Fitting a nanobody to a DUF2787 protein

This site asks a binder to cover a partly greasy helical face while accommodating the neighbouring loops and strands, with their exposed backbone and scattered charges. The target is a DUF2787 domain-containing protein from Desulfobacteraceae. Every structure and outcome here is computed, and nothing was measured.

Target sequence: MNIQQHTYPLPVSESLLNILEQEIQKSDVSGNHPTIVNFRDPKYSPETGGFHPVEVMVSATGEILYITDFAYVGYPAELAKDIDFDFSMGVTQCYGQEYSICQNQTLFNIWQENFCCYYDMGIYKISVTEVK

Starting nanobody: DVQLVESGGGSVQAGGSLRLSCAASGRTDDIYALAWFRQAPGKEREFVVAIILDNGRTSYADSVKGRFTISVDNAKDTVYLQMNSLKPEDTAVYYCAAVVIERKGSDPQPYWGLGTQVTVSS

The two are predicted to dock like this:
């Protein structure tokens, strides 16, 4: 599956596209269905902190549908959406508030640079699941 | 706040060796990981190597495996990059990076050095 580059309302980098393509290609998925790529730090916990889980959904045609960053919040701590970039609906959620996706270009750029850096450092354990 | 200062860059012929150093100062007790990245003119910055300080686990880019080695001093304030069997393709500005996690539940925060030039001539 090749990830579409030029259809997004945010400046998705070549590095991010390459990460998604590599992980989907390494997996046993057919590429005929929407696919979820999950990135997690096994050590992330409410007690120690660490790197937030990230979930990316890609359509059967290779379009990024959303990117979601999760964090532990509350007491008792539960994993909840921290930042959500919903490309299919054109919105961003941040701390429970919804914004037009175009309004958060700076947030996305910072988030994306950091995510790609952490991926390169080998922080994440990655799983790929088809949605049938 | 963490400050990173690279040193040890220079010019060398292909097949040669260089050793880069990066001195960390400031709130160094909270450093989770140390890494080297590099950027050649006209290219995006690319990953070279990282070390997770808690357990010493290392990750290397495929292009440098077997040639480059990351190490850290006992105080974990200085990170080194030993570069052997250098190739012209290794020519770049090399940047030290630190990822800091300051408190329970905080987001990781990356810090970058200013870089040191490495030039490998054929």
């Amino acid at each position: 599956m090749n990830i579409q580059q030029h259809t997004y309302p945010l400046p998705v980098s070549e590095s991010l596209l390459n990460i998604l393509e590599q992980e989907i290609q390494k997996s046993d998925v057919s590429g005929n269905h929407p696919t979820i790529v999950n990135f997690r730090d096994p050590k992330y916990s409410p007690e120690t902190g660490g790197f937030h889980p990230v979930e990316v959904m890609v359509s059967a045609t290779g379009e990024i549908l959303y990117i979601t960053d999760f964090a532990y919040v509350g007491y008792p701590a539960e994993l909840a959406k921290d930042i959500d970039f919903d490309f299919s609906m054109g919105v961003t959620q941040c701390y429970g508030q919804e914004y037009s996706i175009c309004q958060n270009q700076t947030l996305f750029n910072i988030w994306q640079e950091n995510f790609c850096c952490y991926y390169d450092m080998g922080i994440y354990k990655i799983s790929v699941t088809e949605v049938k | 706040d963490v400050q990173l200062v690279e040193s040890g860059g220079g010019s060398v012929q292909a097949g040669g060796s260089l050793r880069l150093s990066c001195a960390a100062s400031g709130r160094t007790d909270d450093i989770y990981a140390l890494a080297w990245f590099r950027q050649a003119p006209g290219k995006e910055r690319e990953f070279v190597v990282a070390i997770i300080l808690d357990n010493g686990r290392t990750s290397y880019a495929d292009s440098v495996k077997g040639r480059f080695t990351i190490s850290v001093d006992n105080a974990k304030d200085t990170v080194y990059l030993q570069m052997n069997s250098l190739k012209p393709e290794d020519t770049a500005v090399y940047y030290c990076a630190a990822v800091v996690i300051e408190r329970k539940g905080s987001d990781p925060q990356p810090y970058w050095g200013l870089g040191t030039q490495v030039t490998v001539s054929s």

Numbering runs sequentially along each chain, without an antibody scheme. Substitutions are always in the binder, and the residues they contact belong to the target. Each design is compared with the best so far, the working design. Initially, the binder's framework and CDR2 gather around target Met121, while CDR3 lies across target Phe51 and Tyr118.

We begin with A35Q, K104T and S106D. Ala35 packs against target Met121, CDR3's Lys104 lies against Glu47, and Ser106 grazes Gly50. The combination is predicted to weaken binding greatly. No reliable pose emerges, so there are no new contacts to interpret, though a larger, polar glutamine beside the methionine could be a poor fit.

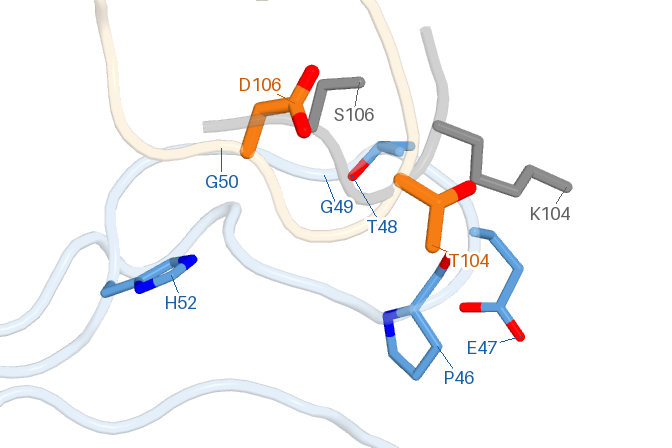
K104T and S106D, laid onto the earlier pose near target Glu47 and Gly50, with old side chains gray, new ones orange and target residues blue. In every panel, a dashed line is a polar contact in that particular model; the text goes by what most predictions agree on, which may be fewer bonds.

Next come N55D, K104A and Q109G. Asn55 in CDR2 brushes target Lys43, Lys104 rests on Glu47, and Gln109 skims Tyr118. Predicted affinity rises, and this becomes the working design. Gly109 hydrogen-bonds through its backbone to Tyr118, and binder Pro110 reaches Cys117, while Asp55 and Ala104 make no lasting contact. CDR3 may settle better against the helix, but no substitution can be credited alone.

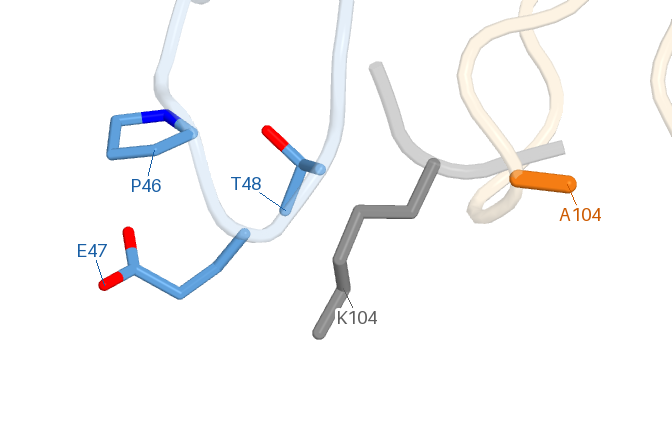
K104A beside target Pro46, Glu47 and Thr48.

R103G, G105S and G109L all alter CDR3, where Arg103 grazes target Glu47 and Thr48, Gly105 has no stable partner, and Gly109 bonds to Tyr118. The variant is presumably on par with the working design, which stays. Ser105 approaches the strand around Tyr72, binder Ala104 engages Tyr44 and Pro46, and binder Asp55 pairs with Lys43. Losing the bond at 109 and some packing elsewhere may cancel these gains.

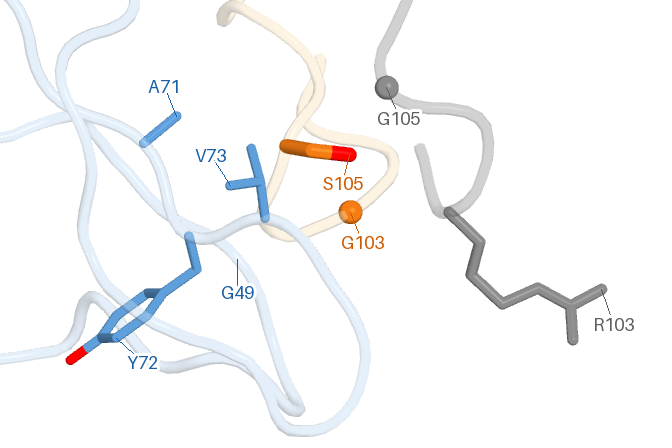
R103G and G105S near target Gly49 and Tyr72, with the old binder laid onto the new pose.

Another design combines Y32A, R103G, D107P and P110L. Tyr32 in CDR1 covers target Phe51 and Ile123, Arg103 brushes Glu47 and Thr48, Asp107 brushes Tyr118, and Pro110 sits on Asn114, Cys117 and Tyr118. This variant should gain affinity, and all four substitutions carry forward. Ala32 loses contact, Pro107 packs against His52, and Leu110 lies on Asn114 and Cys117. Binder Arg45 and Asp55 form salt bridges with Glu113 and Lys43, respectively, so the gain may reflect a broad reseating.

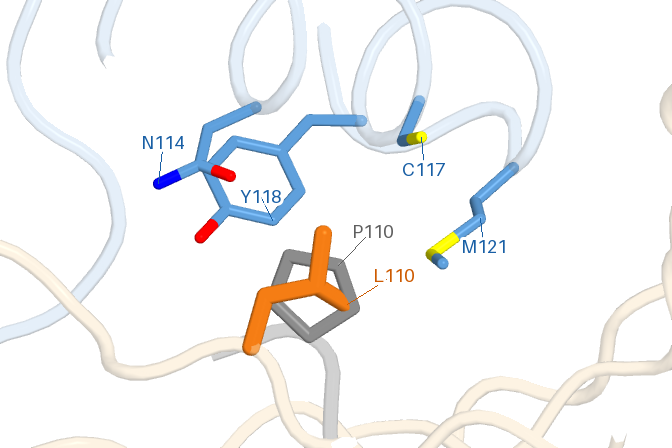
P110L beside target Asn114, Cys117, Tyr118 and Met121.

Now consider I52F, D55G, P108F and L110I. Ile52 contacts target Ile123, Asp55 pairs with Lys43, Pro108 rests on Phe51 and Tyr118, and Leu110 covers Asn114 and Cys117. The calculations disfavor complex formation, and the set is dropped. Phe52 adds Met121 and Ile110 adds Tyr118, but Gly55 and Phe108 lose their partners. The missing salt bridge and aromatic packing probably outweigh the additions.

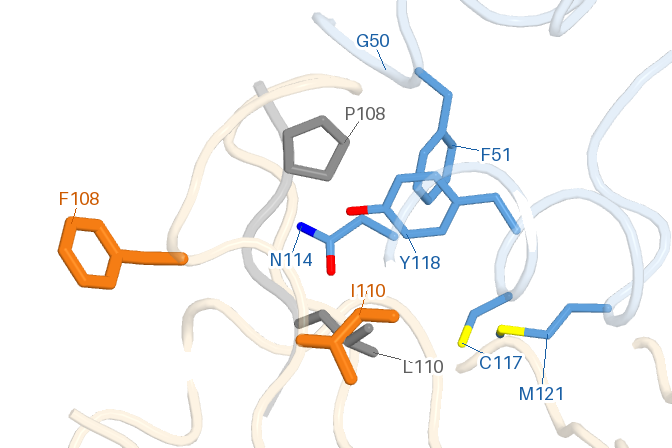
L110I and P108F near target Phe51, Asn114, Cys117 and Tyr118.

A33V, G105S and G109L change residues that only skim the target: Ala33 at Met121, Gly105 at His52, Ala71 and Tyr72, and Gly109 at Tyr118. Modelled binding improves, giving a new working design. Val33 packs against Phe51, Ser105 hydrogen-bonds to the Tyr72 backbone, and Leu109 remains peripheral. Valine may restore the cover that Tyr32 once gave Phe51. The other two substitutions appeared earlier in a neutral design, so valine or the changed surroundings could explain the difference.

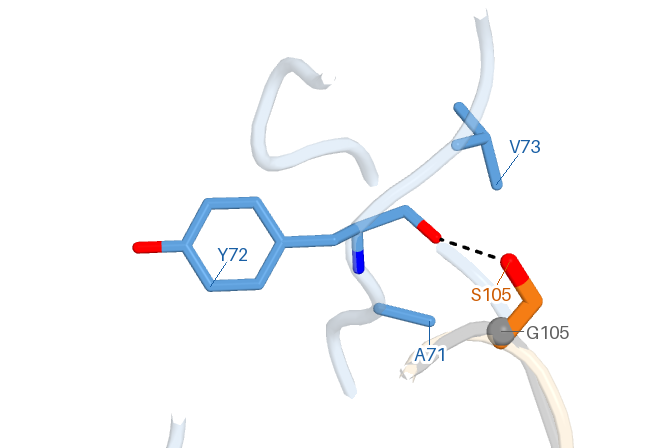
G105S beside target Ala71, Tyr72 and Val73.

Then come D54Y, I101M, S105G and S106D. Asp54 now pairs with target Lys43, Ile101 covers Gly49, Gly50 and Phe51, Ser105 bonds to Tyr72, and the Ser106 backbone bonds to His52. This set is predicted to weaken binding. Asp106 keeps its backbone bond and Met101 most of its packing, but Tyr54 merely leans on Lys43, binder Asp55 loses its salt bridge too, and Gly105 lacks the hydroxyl for Tyr72. Those polar losses are the likely cost.

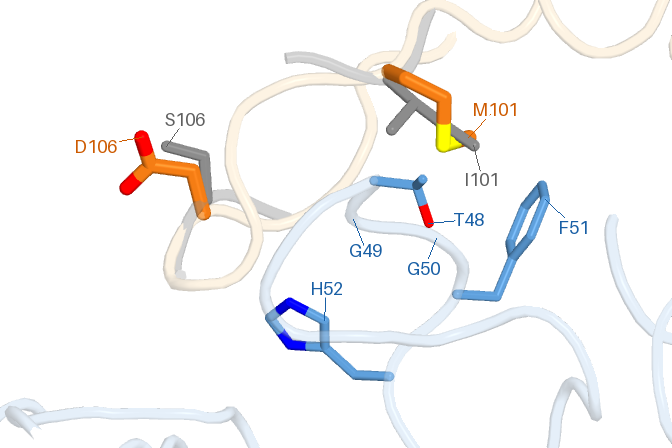
I101M and S106D near target Gly49, Gly50, Phe51 and His52.

D54E, D55E, S106T and P108M alter the aspartates at target Lys43, the serine bonded to His52, and the proline on Phe51 and Tyr118. Computed affinity stays level, and the working design stands. Glu55 keeps its salt bridge, Glu54 does not, and Thr106 keeps the backbone bond. Met108 gives up a hydrogen bond to Tyr118 but packs against Phe51, His52 and Tyr118, suggesting that a flexible hydrophobe can replace proline.

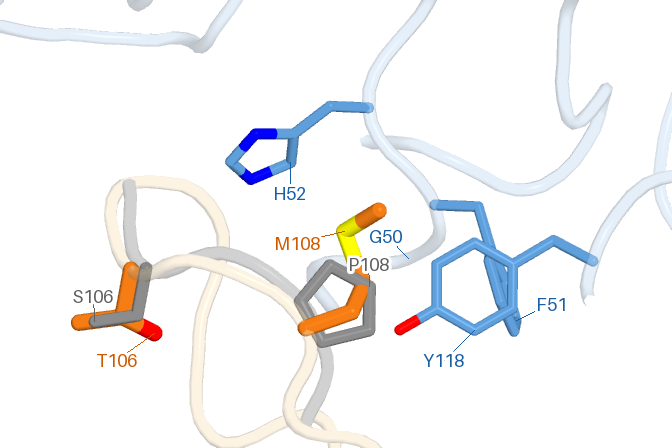
P108M and S106T near target Phe51, His52 and Tyr118.

Another set is R57S, I101V, S106R and P107R. Arg57 bonds to the target's Gly122 backbone but lies near the like-charged Lys43. Ile101 covers the Gly49 to Phe51 stretch, Ser106 bonds to His52, and Pro107 grazes it. The result is presumably on par with the working design and is not adopted. Arg106 keeps the backbone bond, and Arg107 reaches an acidic patch, Asp69 and Asp82. That may offset Ser57 losing contact, Val101 leaving Phe51, and lost hydrogen bonds to Tyr72 and Tyr118.

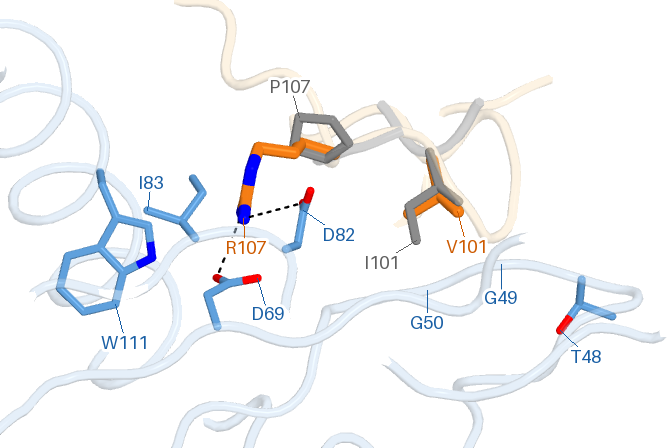
I101V and P107R near target Gly49, Gly50, Asp69 and Asp82.

With I52W, S59T and L110G, the affected contacts are Ile52 on target Ile123, Ser59 bonded to the Met121 backbone, and Leu110 on Asn114 and Cys117. This variant is expected to lose much of its affinity. Trp52 and Thr59 preserve their predecessors' contacts, but Gly110 leaves the helix, and hydrogen bonds to Gly122 and Tyr118 disappear. Removing the leucine side chain is a plausible cause, though tryptophan's bulk may contribute.

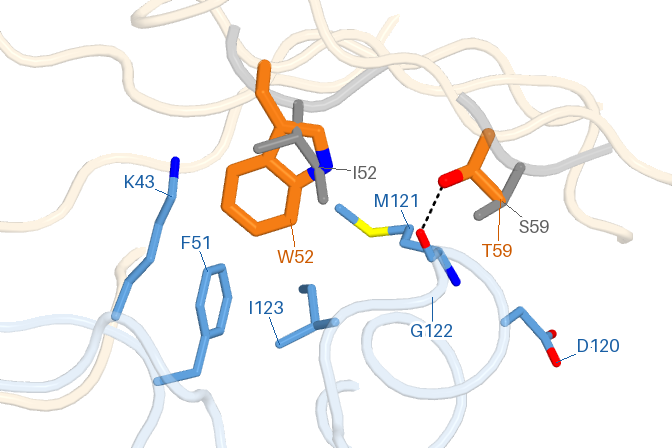
S59T and I52W near target Met121, Gly122 and Ile123.

S59H, S105K and P107L replace the serines bonded to the backbone of target Met121 and Tyr72, and the proline grazing His52. The calculations are neutral toward complex formation, so nothing carries forward. His59 bonds to the Asp120 backbone instead, Lys105 packs against Val73 and bonds through its backbone to His52, and Leu107 rests on His52. These positions seem able to trade one contact for another.

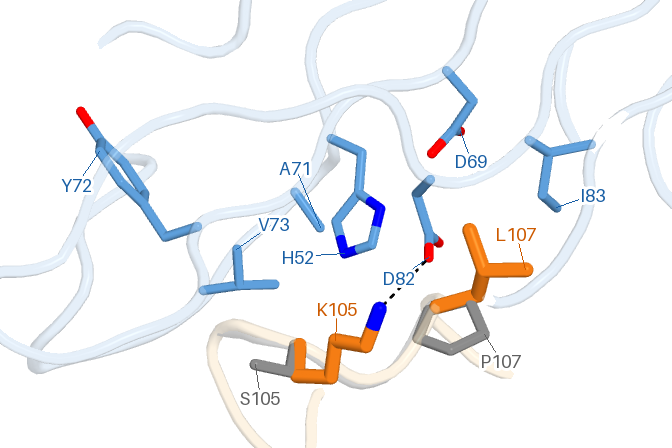
S105K and P107L near target His52, Tyr72 and Val73.

Next are D54N, I101R and P107A, where Asp54 pairs with target Lys43, Ile101 covers Gly49 through Phe51, and Pro107 skims His52. Modelled binding weakens. Asn54 trades the salt bridge for a hydrogen bond, Arg101 leaves Phe51, and Ala107 stays marginal. Valine at 101 also left Phe51, in a neutral design, so arginine's charge or binder Pro108 slipping off Tyr118 may matter more.

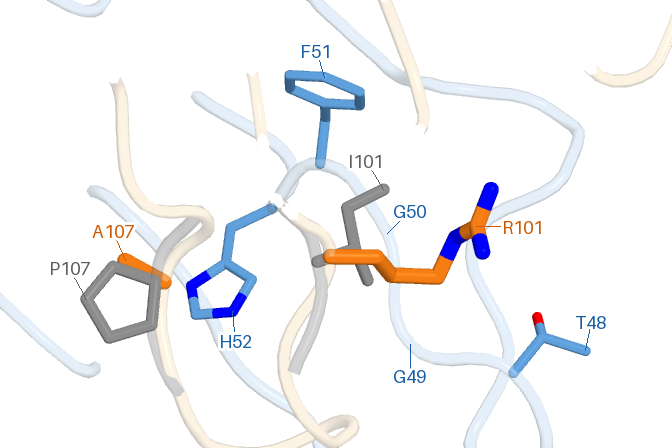
I101R and P107A near target Gly49, Gly50, Phe51 and His52.

P108G, L109G and L110M rework the stretch where Pro108 sits on target Phe51 and Tyr118, Leu109 brushes Tyr118, and Leu110 covers Asn114 and Cys117. The set is predicted to weaken binding. Met110 maintains the helix contacts, but Gly108 and Gly109 only graze Tyr118. Glycine at 109 served in earlier working designs, which points toward lost packing at 108, or a loop loosened by adjacent glycines.

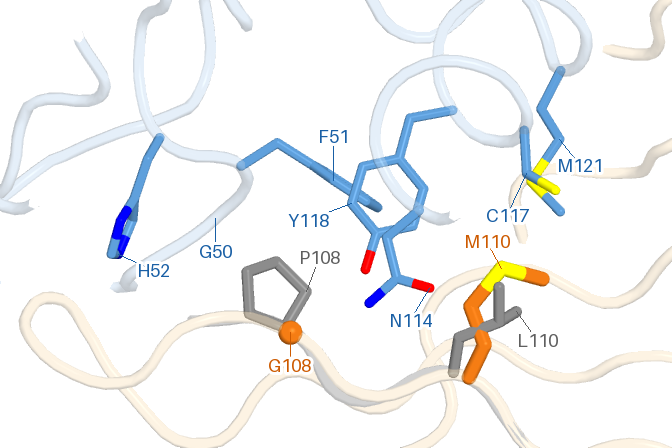
L110M and P108G near target Phe51, Asn114, Cys117 and Tyr118.

In A104I, S105G and L110F, the outgoing Ala104 rests on target Pro46 and bonds through its backbone to Tyr44 and His52. Ser105 bonds to Tyr72, and Leu110 lies on Asn114 and Cys117. Computed affinity falls sharply. Ile104 reaches Tyr72 but loses its backbone bonds, and Gly105 loses its hydrogen bond. Phe110 shifts toward Tyr118 and Met121, while binder Trp112 leaves Cys117. The bulkier side chains may be prying CDR3 out of position.

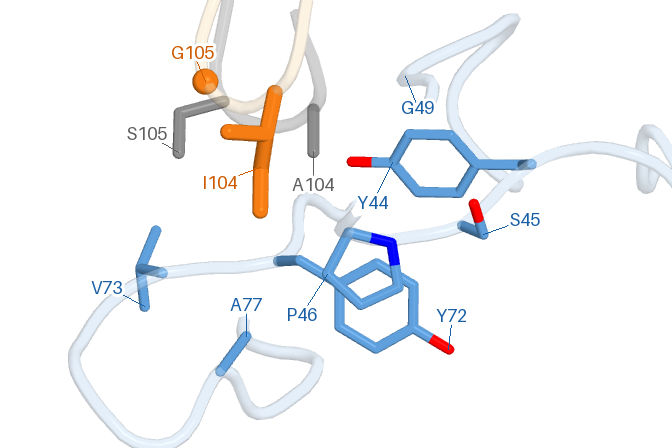
A104I and S105G near target Tyr44, Pro46 and Tyr72.

V33Y, R57Q, V99I and A104Q involve Val33 on target Phe51, Arg57 bonded to Gly122, Val99 on Phe51, Tyr118 and Met121, and Ala104 against Tyr44, Pro46 and His52. The variant is presumably inferior to the working design. Tyr33 spreads onto Met121 and Ile123, Ile99 keeps its contacts, Gln57 disengages, and Gln104 reaches Tyr72 and Gly74 but releases His52. Binder Ile52, Asp54 and Ile101 also lose contacts, perhaps through crowding.

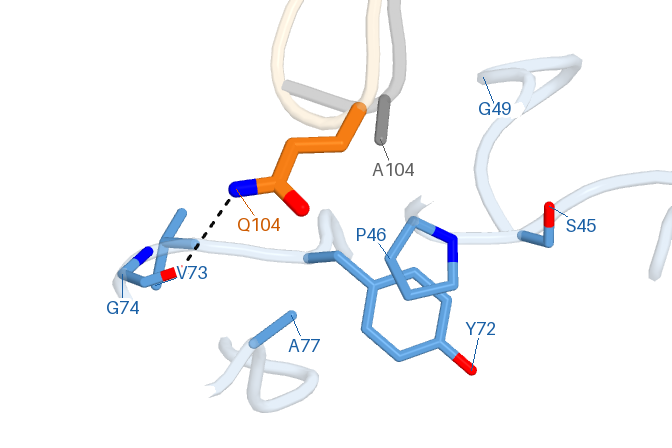
A104Q near target Pro46, Tyr72 and Gly74.

The best design overall is the one completed by A33V, G105S and G109L, predicted to bind far better than the start, with a confidently modelled interface. Its net substitutions are Y32A, A33V, N55D, R103G, K104A, G105S, D107P, Q109L and P110L.

Final nanobody: DVQLVESGGGSVQAGGSLRLSCAASGRTDDIAVLAWFRQAPGKEREFVVAIILDDGRTSYADSVKGRFTISVDNAKDTVYLQMNSLKPEDTAVYYCAAVVIEGASSPPLLYWGLGTQVTVSS

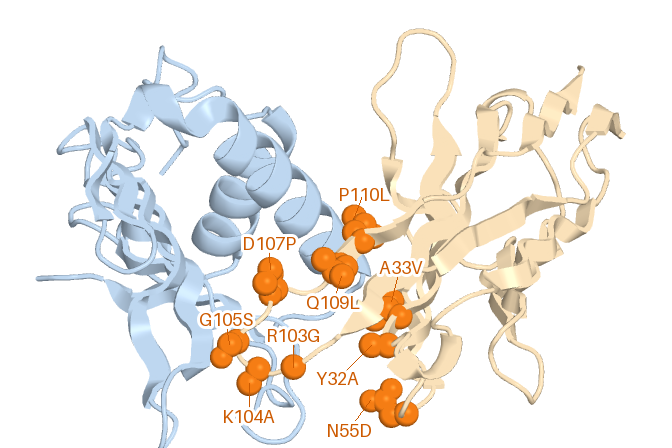
The final complex, with the target pale blue, the binder pale orange, and side chains that differ from the start as orange spheres.

Because substitutions came in groups, the preferences at single positions remain inferences. The predictions favor modest hydrophobes over target Phe51, Tyr118 and Met121: valine at binder positions 33 and 99, isoleucine at 101, and proline or methionine at 108. Binder Leu110 and the framework's Phe37, Phe47 and Trp112 cover the helix, with Ile52 on target Ile123.

Around that core, they favor acidic residues at binder 54 and 55 facing target Lys43, a small residue at 104 whose backbone can reach target Tyr44 and His52, and hydrogen-bonding partners such as Ser59 and Ser105 for exposed target backbone. Binder position 106, which bonds through its backbone, and position 107 accept varied side chains. What the predictions discourage is glycine or phenylalanine at binder 108 or 110, aromatics at 52, bulk at 104, and giving up the charge pairing with target Lys43.